# A helical minibinder against a YpoC-like domain

A tyrosine stood out on the helical face of the target, a YpoC-like domain-containing protein from Bacillales. It shared the site with a phenylalanine and a scattering of charged side chains. The binder was a 68-residue minibinder.

Target sequence: MPIDGKRFDKEALSPYFTDWETKRETIEALYAQKDKRAAEKMRDAVEMYERLLELGGVETDVRSGREVYRLSPLNGDERLEFVKAKLTSHYAYVQLDALFGEMKKKAARLAVRLK

Starting binder sequence: SEEEQLRELLREFRRIFRRYRRFLARAGLADPQARKEIREAAFNTVRRRNPGVSPSVMERLRRAVENV

The two are predicted to dock like this:
């Protein structure tokens, strides 16, 4: 959801990216221990990722004419679908980590573009 | 028919499987375990997208793709 009265507030997103950096170490350790709590932590992280998508707002994709999240990585919907389909898998963690990283880079680029 | 339905589900599975495999390969994950996880994820996605399909047809799909 766009921030009313502002074009884009990158600083509002910073706590979410910081929280992911903290969570990723815990999640990786839980997978290594085959601890079922990894899936719960992954589910929480997916919810946080989706909140970030909403906070970044939407725009119209020129190629498809469809509304897309401004912060969504390339093929982000399908990649997230994979993550959700295998929350018990370390491979889902690897994909989610890539999605967060790409989103952070997009947020930085968007903040520069909209100044 | 069930045969036509199974063919359509297989087509959808293959499409999703190739996409997921590409996503993990881009992250450097192409080992045999990754392939297994991709197969299972693609099956789960087909099942979720097609909730009206009978358990019998879904089991036939599972068997058809278990060695992909």
């Amino acid at each position: 959801m766009p921030i009313d009265g502002k074009r884009f507030d990158k600083e509002a997103l910073s706590p979410y990216f910081t929280d992911w950096e903290t969570k990723r170490e815990t999640i990786e350790a839980l997978y290594a221990q085959k601890d079922k709590r990894a899936a719960e932590k992954m589910r929480d992280a997916v919810e946080m990722y989706e909140r970030l998508l909403e906070l970044g707002g939407v725009e119209t994709d020129v190629r498809s004419g469809r509304e897309v999240y401004r912060l969504s990585p390339l093929n982000g919907d399908e990649r997230l679908e994979f993550v959700k389909a295998k929350l018990t898998s370390h491979y889902a963690y690897v994909q989610l980590d890539a999605l967060f990283g790409e989103m952070k880079k997009k947020a930085a680029r968007l903040a520069v573009r909209l100044k | 028919s069930e045969e036509e339905q199974l063919r359509e589900l297989l087509r959808e599975f293959r499409r999703i499987f190739r996409r997921y495999r590409r996503f993990l390969a881009r992250a450097g994950l192409a080992d045999p375990q990754a392939r297994k996880e991709i197969r299972e994820a693609a099956f789960n996605t087909v099942r979720r997208r097609n909730p009206g399909v009978s358990p019998s047809v879904m089991e036939r799909l599972r068997r058809a793709v278990e060695n992909v």

Every structure and outcome here was computed, with no affinity measurement behind it.

That tyrosine, the target's Tyr91, met the binder's first two helices and the loop between them. The target's Phe82 lay against both helices, while its Glu78, Glu81 and Lys86 formed salt bridges with the binder. Below, residues numbered 74 and above are the target's, and all others the binder's. Each candidate was made from, and compared with, the best design so far, called the baseline.

## 1. Ala41Gly

Ala41, in the binder's second helix, rested on the target's Phe82 and Lys86. As far as predicted binding went, Ala41Gly was highly beneficial, and it entered the baseline. Glycine only grazed Phe82, Ala85 and Lys86. Glycine usually costs helix stability, so the gain suggests a tight spot where removing even a methyl group let the surfaces settle together.

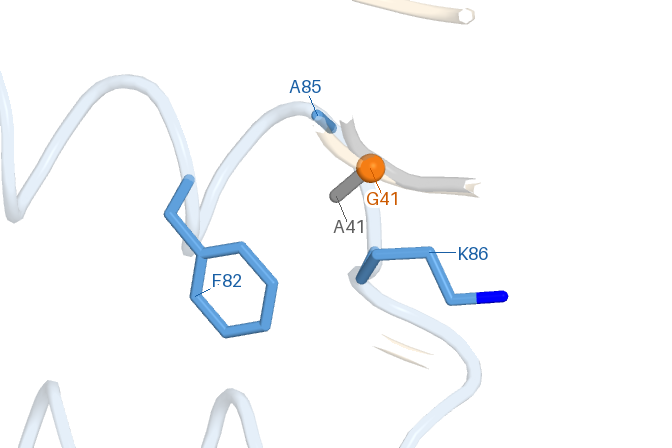
Ala41Gly beside Phe82, Ala85 and Lys86, with the old side chain gray, the new one orange and target residues blue. Throughout, dashed lines are the polar contacts of just the one model drawn; a bond that most other predictions lack is treated as absent in the text.

## 2. Leu24Gln, Leu29Phe and Arg49Gln

Leu24 packed against the target's Phe82 and Tyr91, loop residue Leu29 against Tyr91 and Val94, and Arg49 paired with Glu81. The predicted call was sharply reduced binding, and the baseline stood. No reliable bound arrangement emerged. A polar group in a hydrophobic patch, a bulkier loop and a missing charge were all plausible, inseparable causes.

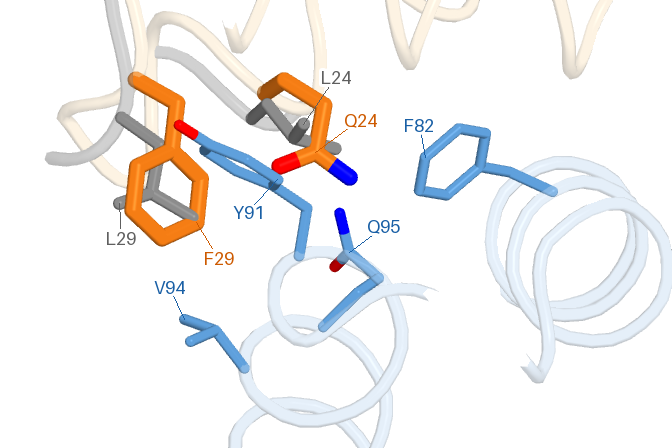
Leu29Phe and Leu24Gln with the target's Phe82, Tyr91, Val94 and Gln95.

## 3. Arg49Asn

Arg49, on the second helix, formed a salt bridge with the target's Glu81. For this binder, Arg49Asn greatly hindered predicted binding and was discarded. Asparagine made no lasting target contact, and Arg19 lost its hydrogen bond to Asn75. A short, neutral amide probably could replace neither the reach nor the charge of arginine.

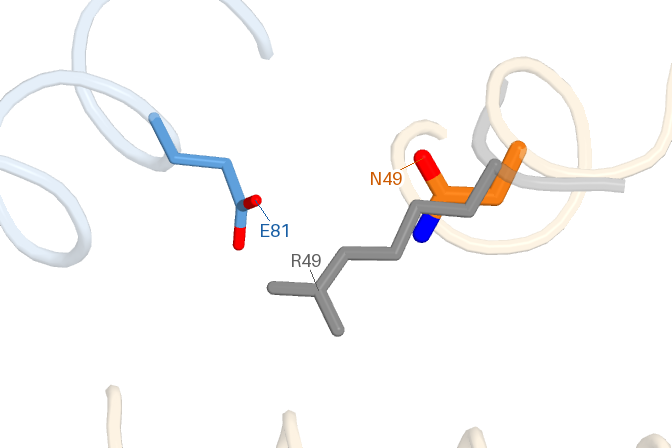
Arg49Asn with the target's Glu81.

## 4. Arg19Leu, Tyr20Leu and Arg48Pro

Arg19 bonded to the target's Asn75 and Glu78, Tyr20 hydrogen-bonded to Glu81 and leaned on Phe82, and Arg48 merely brushed Glu81. Together the mutations were neutral for predicted binding and were not kept. Leu19 packed against Asn75 and Glu78, Leu20 against Arg79 and Phe82, and Pro48 had no steady partner. The binder's Arg15 took up a salt bridge with Glu78, which, with the new packing, may have offset the lost polar bonds.

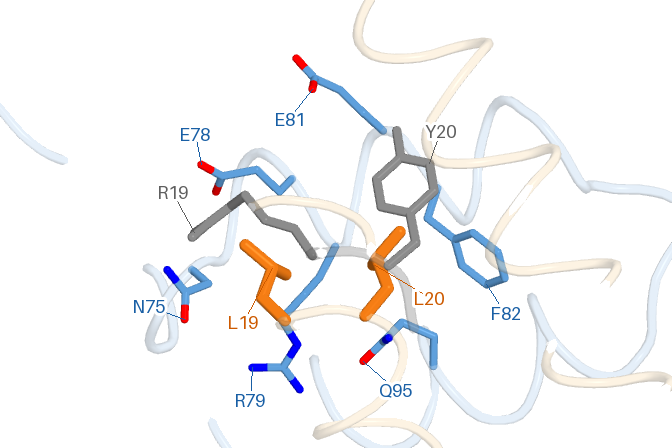
Tyr20Leu and Arg19Leu with the target's Asn75, Glu78, Arg79, Glu81 and Phe82.

## 5. Tyr20Phe

Tyr20, in the first helix, offered its ring to the target's Phe82 and a hydrogen bond to Glu81. In the model, Tyr20Phe was strongly detrimental to binding, so tyrosine stayed. Phenylalanine packed against both residues without the bond, and the Arg19–Asn75 bond and Asp31–Tyr91 packing also lapsed. The missing hydroxyl was an incomplete explanation, since the preceding candidate had tolerated its absence.

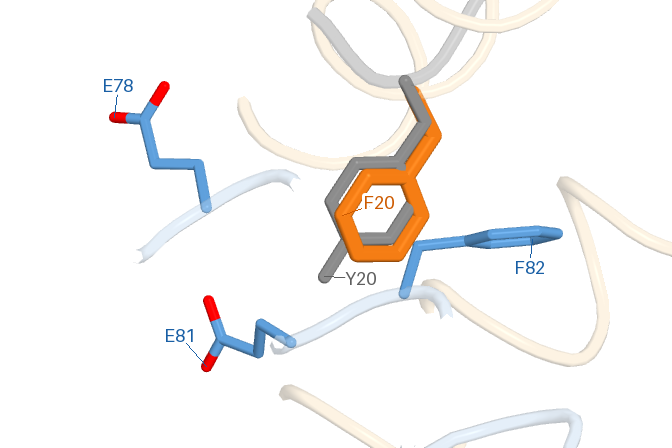
Tyr20Phe with the target's Glu78, Glu81 and Phe82.

## 6. Phe23Tyr, Glu37Asp and Arg48Ala

Phe23 lay across the target's Asn75, Glu78 and Arg79. Glu37 touched Tyr91, paired with Lys86 and hydrogen-bonded to Ser89, while Arg48 skimmed Glu81. The prediction was reduced binding, and the baseline held. Tyr23 added a hydrogen bond to Glu78, and Ala48 made no stable contact. Asp37 kept the Ser89 bond but lost the salt bridge. Its shorter reach may have mattered, though this candidate could not isolate it.

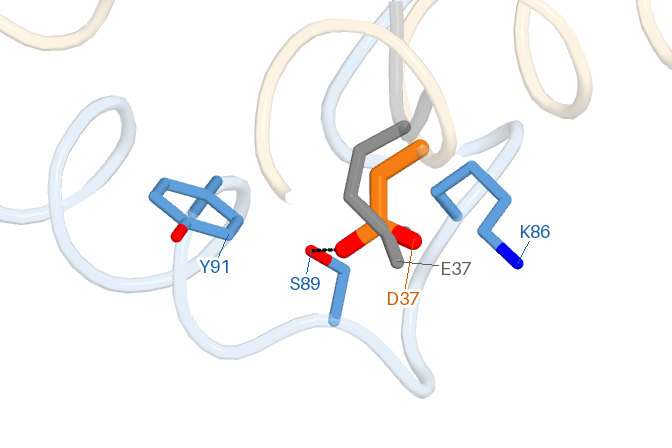
Glu37Asp with the target's Lys86, Ser89 and Tyr91.

## 7. Glu37Phe and Arg48Leu

Glu37 linked the second helix to the target's Lys86, Ser89 and Tyr91, whereas Arg48 hardly reached Glu81. These mutations severely hindered binding in the prediction and were dropped. The binder could not be placed with confidence. Suspicion fell on position 37, which had more polar bonding to lose.

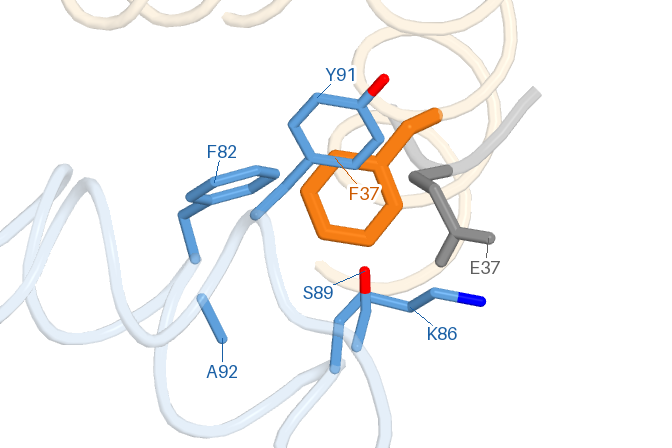
Glu37Phe with the target's Phe82, Lys86, Ser89 and Tyr91.

## 8. Glu37Phe

Here only Glu37, the partner of the target's Lys86 and Ser89, was replaced. Glu37Phe was very unfavorable for predicted binding, and glutamate remained. The ring packed against Lys86, Ser89 and Tyr91 but could not accept the hydrogen bonds that glutamate had. Tyr20 also lost its bond to Glu81. Filling this polar corner was apparently no substitute for bonding within it.

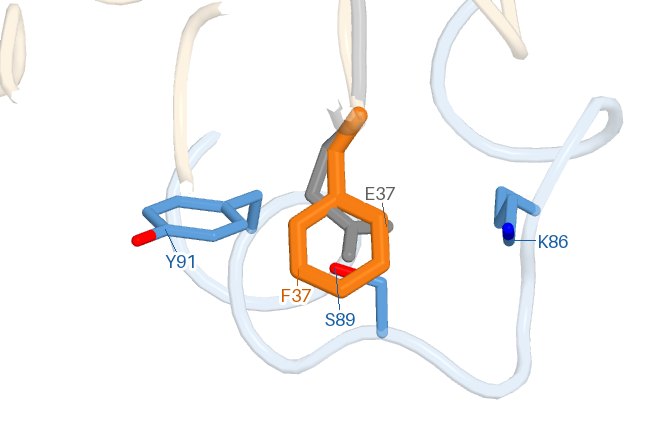
Glu37Phe with the target's Lys86, Ser89 and Tyr91.

## 9. Ile38Val and Asn44Lys

In the second helix, Ile38 grazed the target's Phe82 and Asn44 hydrogen-bonded to the backbone of Ala85. As far as modelled binding went, the pair was beneficial, and both joined the baseline. Val38 still only grazed Phe82, and Lys44 rested on Ala85, close to the like charge of Lys86. The backbone of Phe23 gained a hydrogen bond to Gln95, hinting at a small repositioning, but the local contacts did not explain the gain.

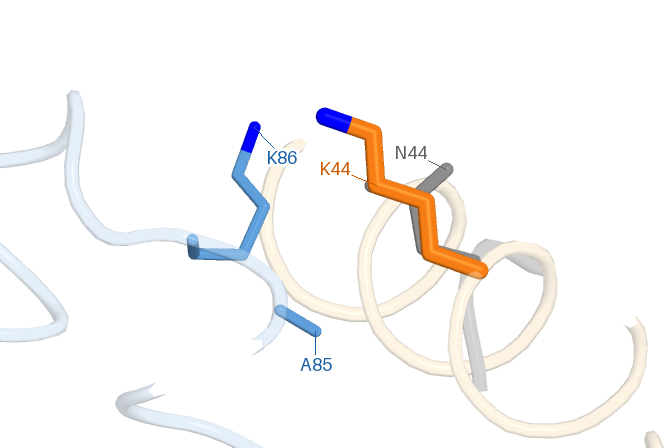
Asn44Lys with the target's Ala85 and Lys86.

## 10. Phe23Met

Phe23 covered the target's Asn75, Glu78 and Arg79, with its backbone bonded to Gln95. The computed verdict on Phe23Met was much reduced binding, and it was rejected. Methionine lay against Arg79, Phe82 and Gln95 instead, without the backbone bond. A flexible chain may have suited this spot less well than a rigid side chain.

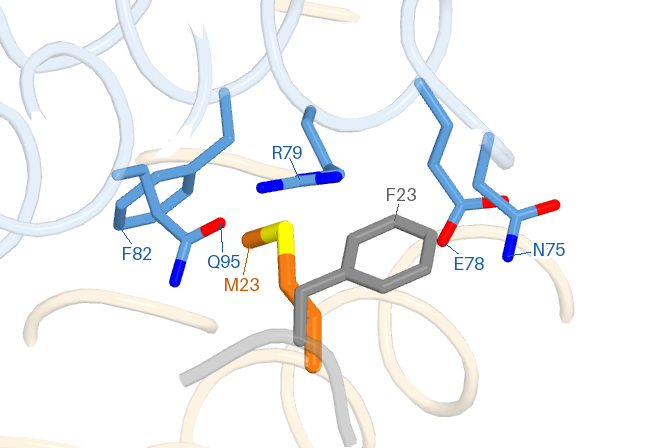
Phe23Met with the target's Asn75, Glu78, Arg79, Phe82 and Gln95.

## 11. Lys44Pro

Lys44 sat on the target's Ala85, near the positive Lys86. For this binder, Lys44Pro was predicted to be binding-neutral, and lysine was retained. Proline kept the Ala85 contact and removed the like-charge pairing. Either that relief balanced proline's cost to the helix, or the position asked little of its side chain.

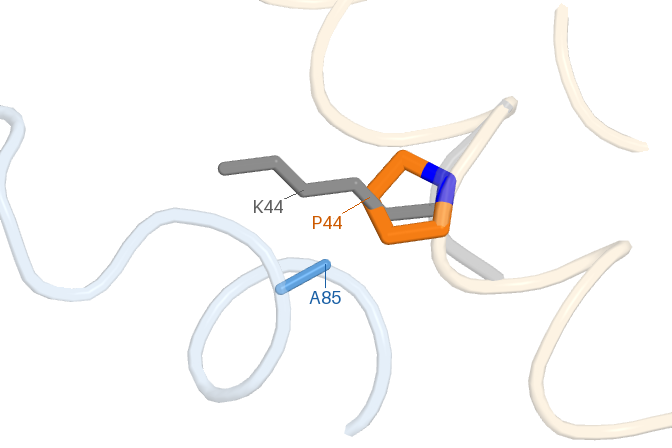
Lys44Pro with the target's Ala85.

## 12. Leu29Ala, Gln33Glu and Thr45Val

Leu29 touched the target's Tyr91 and Val94, Gln33 lay on Tyr91, and Thr45 barely met Glu81 and Ala85. The set was favorable for predicted binding and became the baseline. Ala29 and Glu33 both stayed against Tyr91, and Val45 packed against Glu81. Leu24 now reached Val94, Val38 reached Phe82 and Glu37 pressed against Ser89, although the Phe23–Gln95 bond disappeared. A snugger overall fit was the likely reason, with no single mutation earning the credit.

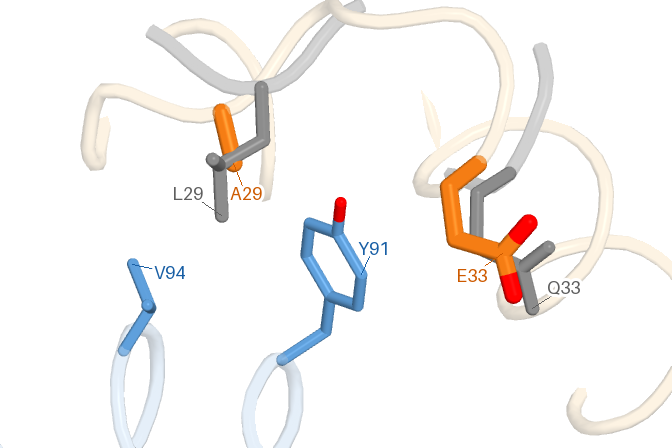
Leu29Ala and Gln33Glu with the target's Tyr91 and Val94.

## 13. Phe23Gln, Leu24Trp and Glu33Trp

Phe23 spanned the target's Asn75, Glu78 and Arg79, Leu24 nestled among Phe82, Tyr91 and Val94, and Glu33 flanked Tyr91. The combination was highly detrimental to computed binding and was set aside. The model found no convincing complex. Two tryptophans may have overcrowded the surroundings of Tyr91, while glutamine gave up the nonpolar surface at position 23.

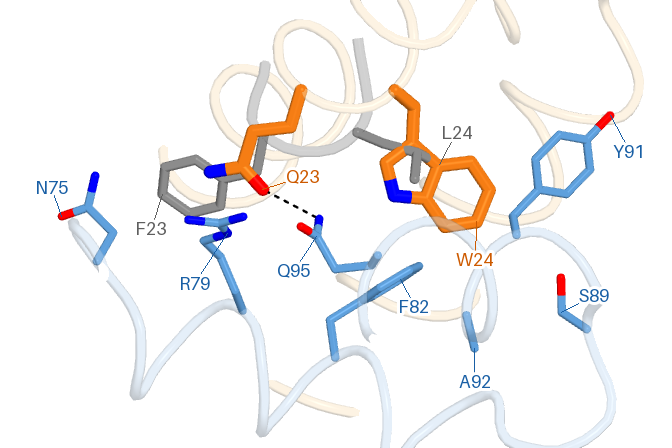
Leu24Trp and Phe23Gln with the target's Asn75, Arg79, Phe82, Tyr91 and Gln95.

## 14. Tyr20Phe and Phe23Val

Tyr20 packed against the target's Glu78 and Phe82 and bonded to Glu81, while Phe23 covered Asn75, Glu78 and Arg79. The predicted call was essentially no change in binding, so the baseline stayed. Phe20 met Glu78, Arg79 and Phe82, and Val23 met Arg79 and Gln95. Arg15 gained a salt bridge to Glu78 and Arg19 a hydrogen bond to Asn75, perhaps compensating. The cost of Tyr20Phe evidently depended on its context.

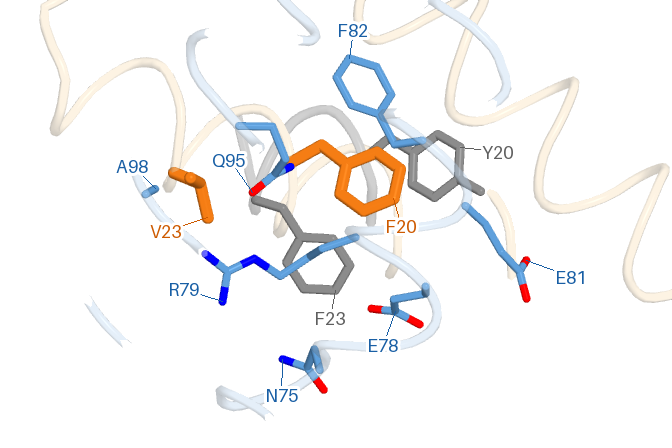
Tyr20Phe and Phe23Val with the target's Glu78, Arg79, Glu81, Phe82 and Gln95.

## 15. Phe23Tyr and Lys44Leu

Phe23 rested on the target's Asn75, Glu78 and Arg79, and Lys44 on Ala85 near Lys86. This pair was binding-neutral in the model and was not carried forward. Tyr23 preserved the packing and hydrogen-bonded to Glu78, and Leu44 kept Ala85. Tyr20 traded its Glu81 bond for bonds to the target backbone. The extra hydrogen bonds may simply have replaced bonds to water.

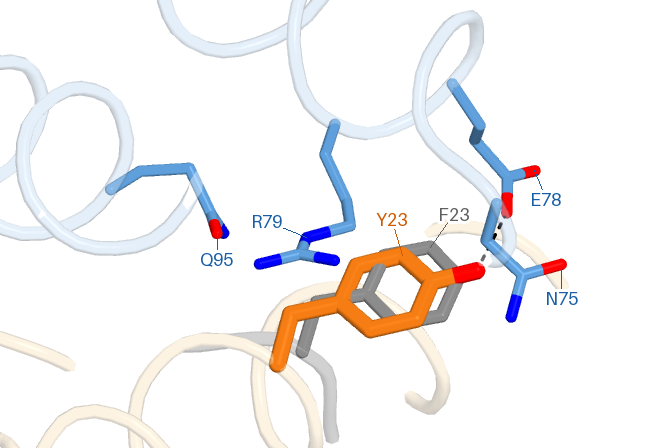
Phe23Tyr with the target's Asn75, Glu78, Arg79 and Gln95.

## 16. Glu37His and Gly41Glu

Glu37 bonded to the target's Lys86 and Ser89 beside Tyr91, and Gly41, a helical turn away, skimmed Phe82, Ala85 and Lys86. The mutations were strongly unfavorable for predicted binding, and neither was adopted. No dependable binding geometry resulted. Glutamate probably crowded a spot where glycine had outdone even alanine, though histidine may have contributed.

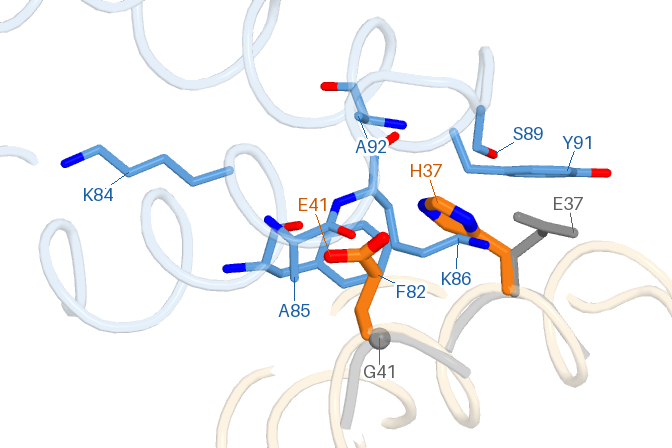
Glu37His and Gly41Glu, laid onto the earlier design's pose, with the target's Phe82, Ala85, Lys86, Ser89 and Tyr91.

## 17. Leu24Glu

Leu24, in the first helix, contacted the target's Phe82, Tyr91 and Val94. As far as predicted binding went, Leu24Glu was severely detrimental, and leucine stayed. The complex could no longer be modelled with confidence. Burying a carboxylate among these residues would strip away its water without supplying a countercharge, the probable cause.

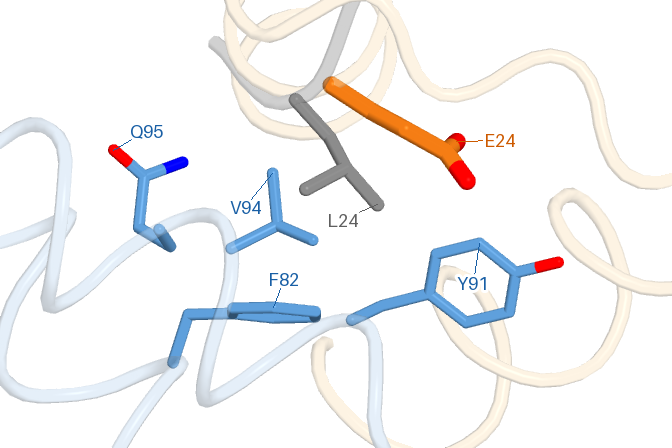
Leu24Glu with the target's Phe82, Tyr91, Val94 and Gln95.

## 18. Asp31Asn, Glu37Gln and Arg48Gln

Loop residue Asp31 touched and hydrogen-bonded to the target's Tyr91, Glu37 bonded to Lys86 and Ser89, and Arg48 brushed Glu81, Lys84 and Ala85. The prediction showed no real change in binding, and the baseline was kept. Asn31 retained the Tyr91 bond, and Gln48 had no consistent contact. Gln37 kept its packing and hydrogen-bonded to Lys86, suggesting that length and polarity mattered more there than charge.

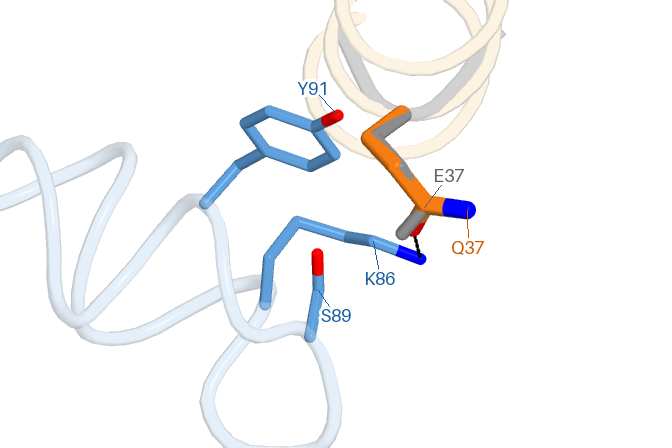
Glu37Gln with the target's Lys86, Ser89 and Tyr91.

## What the target wanted from a binder

The best design was candidate 12, which carried Leu29Ala, Gln33Glu, Ile38Val, Ala41Gly, Asn44Lys and Thr45Val. Its interface was modelled confidently, and its predicted binding far surpassed that of the starting design.

Final binder sequence: SEEEQLRELLREFRRIFRRYRRFLARAGAADPEARKEVREGAFKVVRRRNPGVSPSVMERLRRAVENV

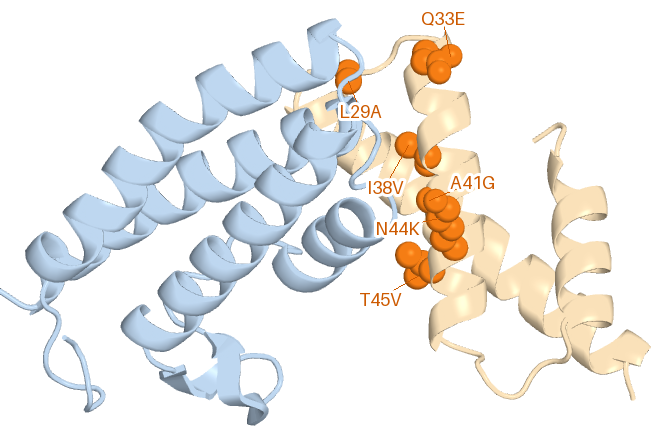
The final complex, with the target pale blue, the binder pale orange and side chains that differ from the start as orange spheres.

The predictions favored a close, uncrowded fit over the target's Phe82, Tyr91 and Val94. That meant leucine at binder position 24, glycine at 41 and a hydrogen-bonding aspartate or asparagine at 31. The smaller Ala29 and Val38 suited this fit, although each arrived with other mutations.

Around that patch, the models favored arginine at 49 to reach the target's Glu81, and a long polar side chain at 37, glutamate or glutamine, to meet Lys86. Tyr20 and Phe23 were dependable choices along the first helix, where substitutes fared well only in certain combinations. Positions 44 and 48 appeared permissive.

The changes to avoid, by these predictions, were a negative charge at 24, phenylalanine at 37, a short neutral residue at 49, methionine at 23 and probably any added bulk at 41.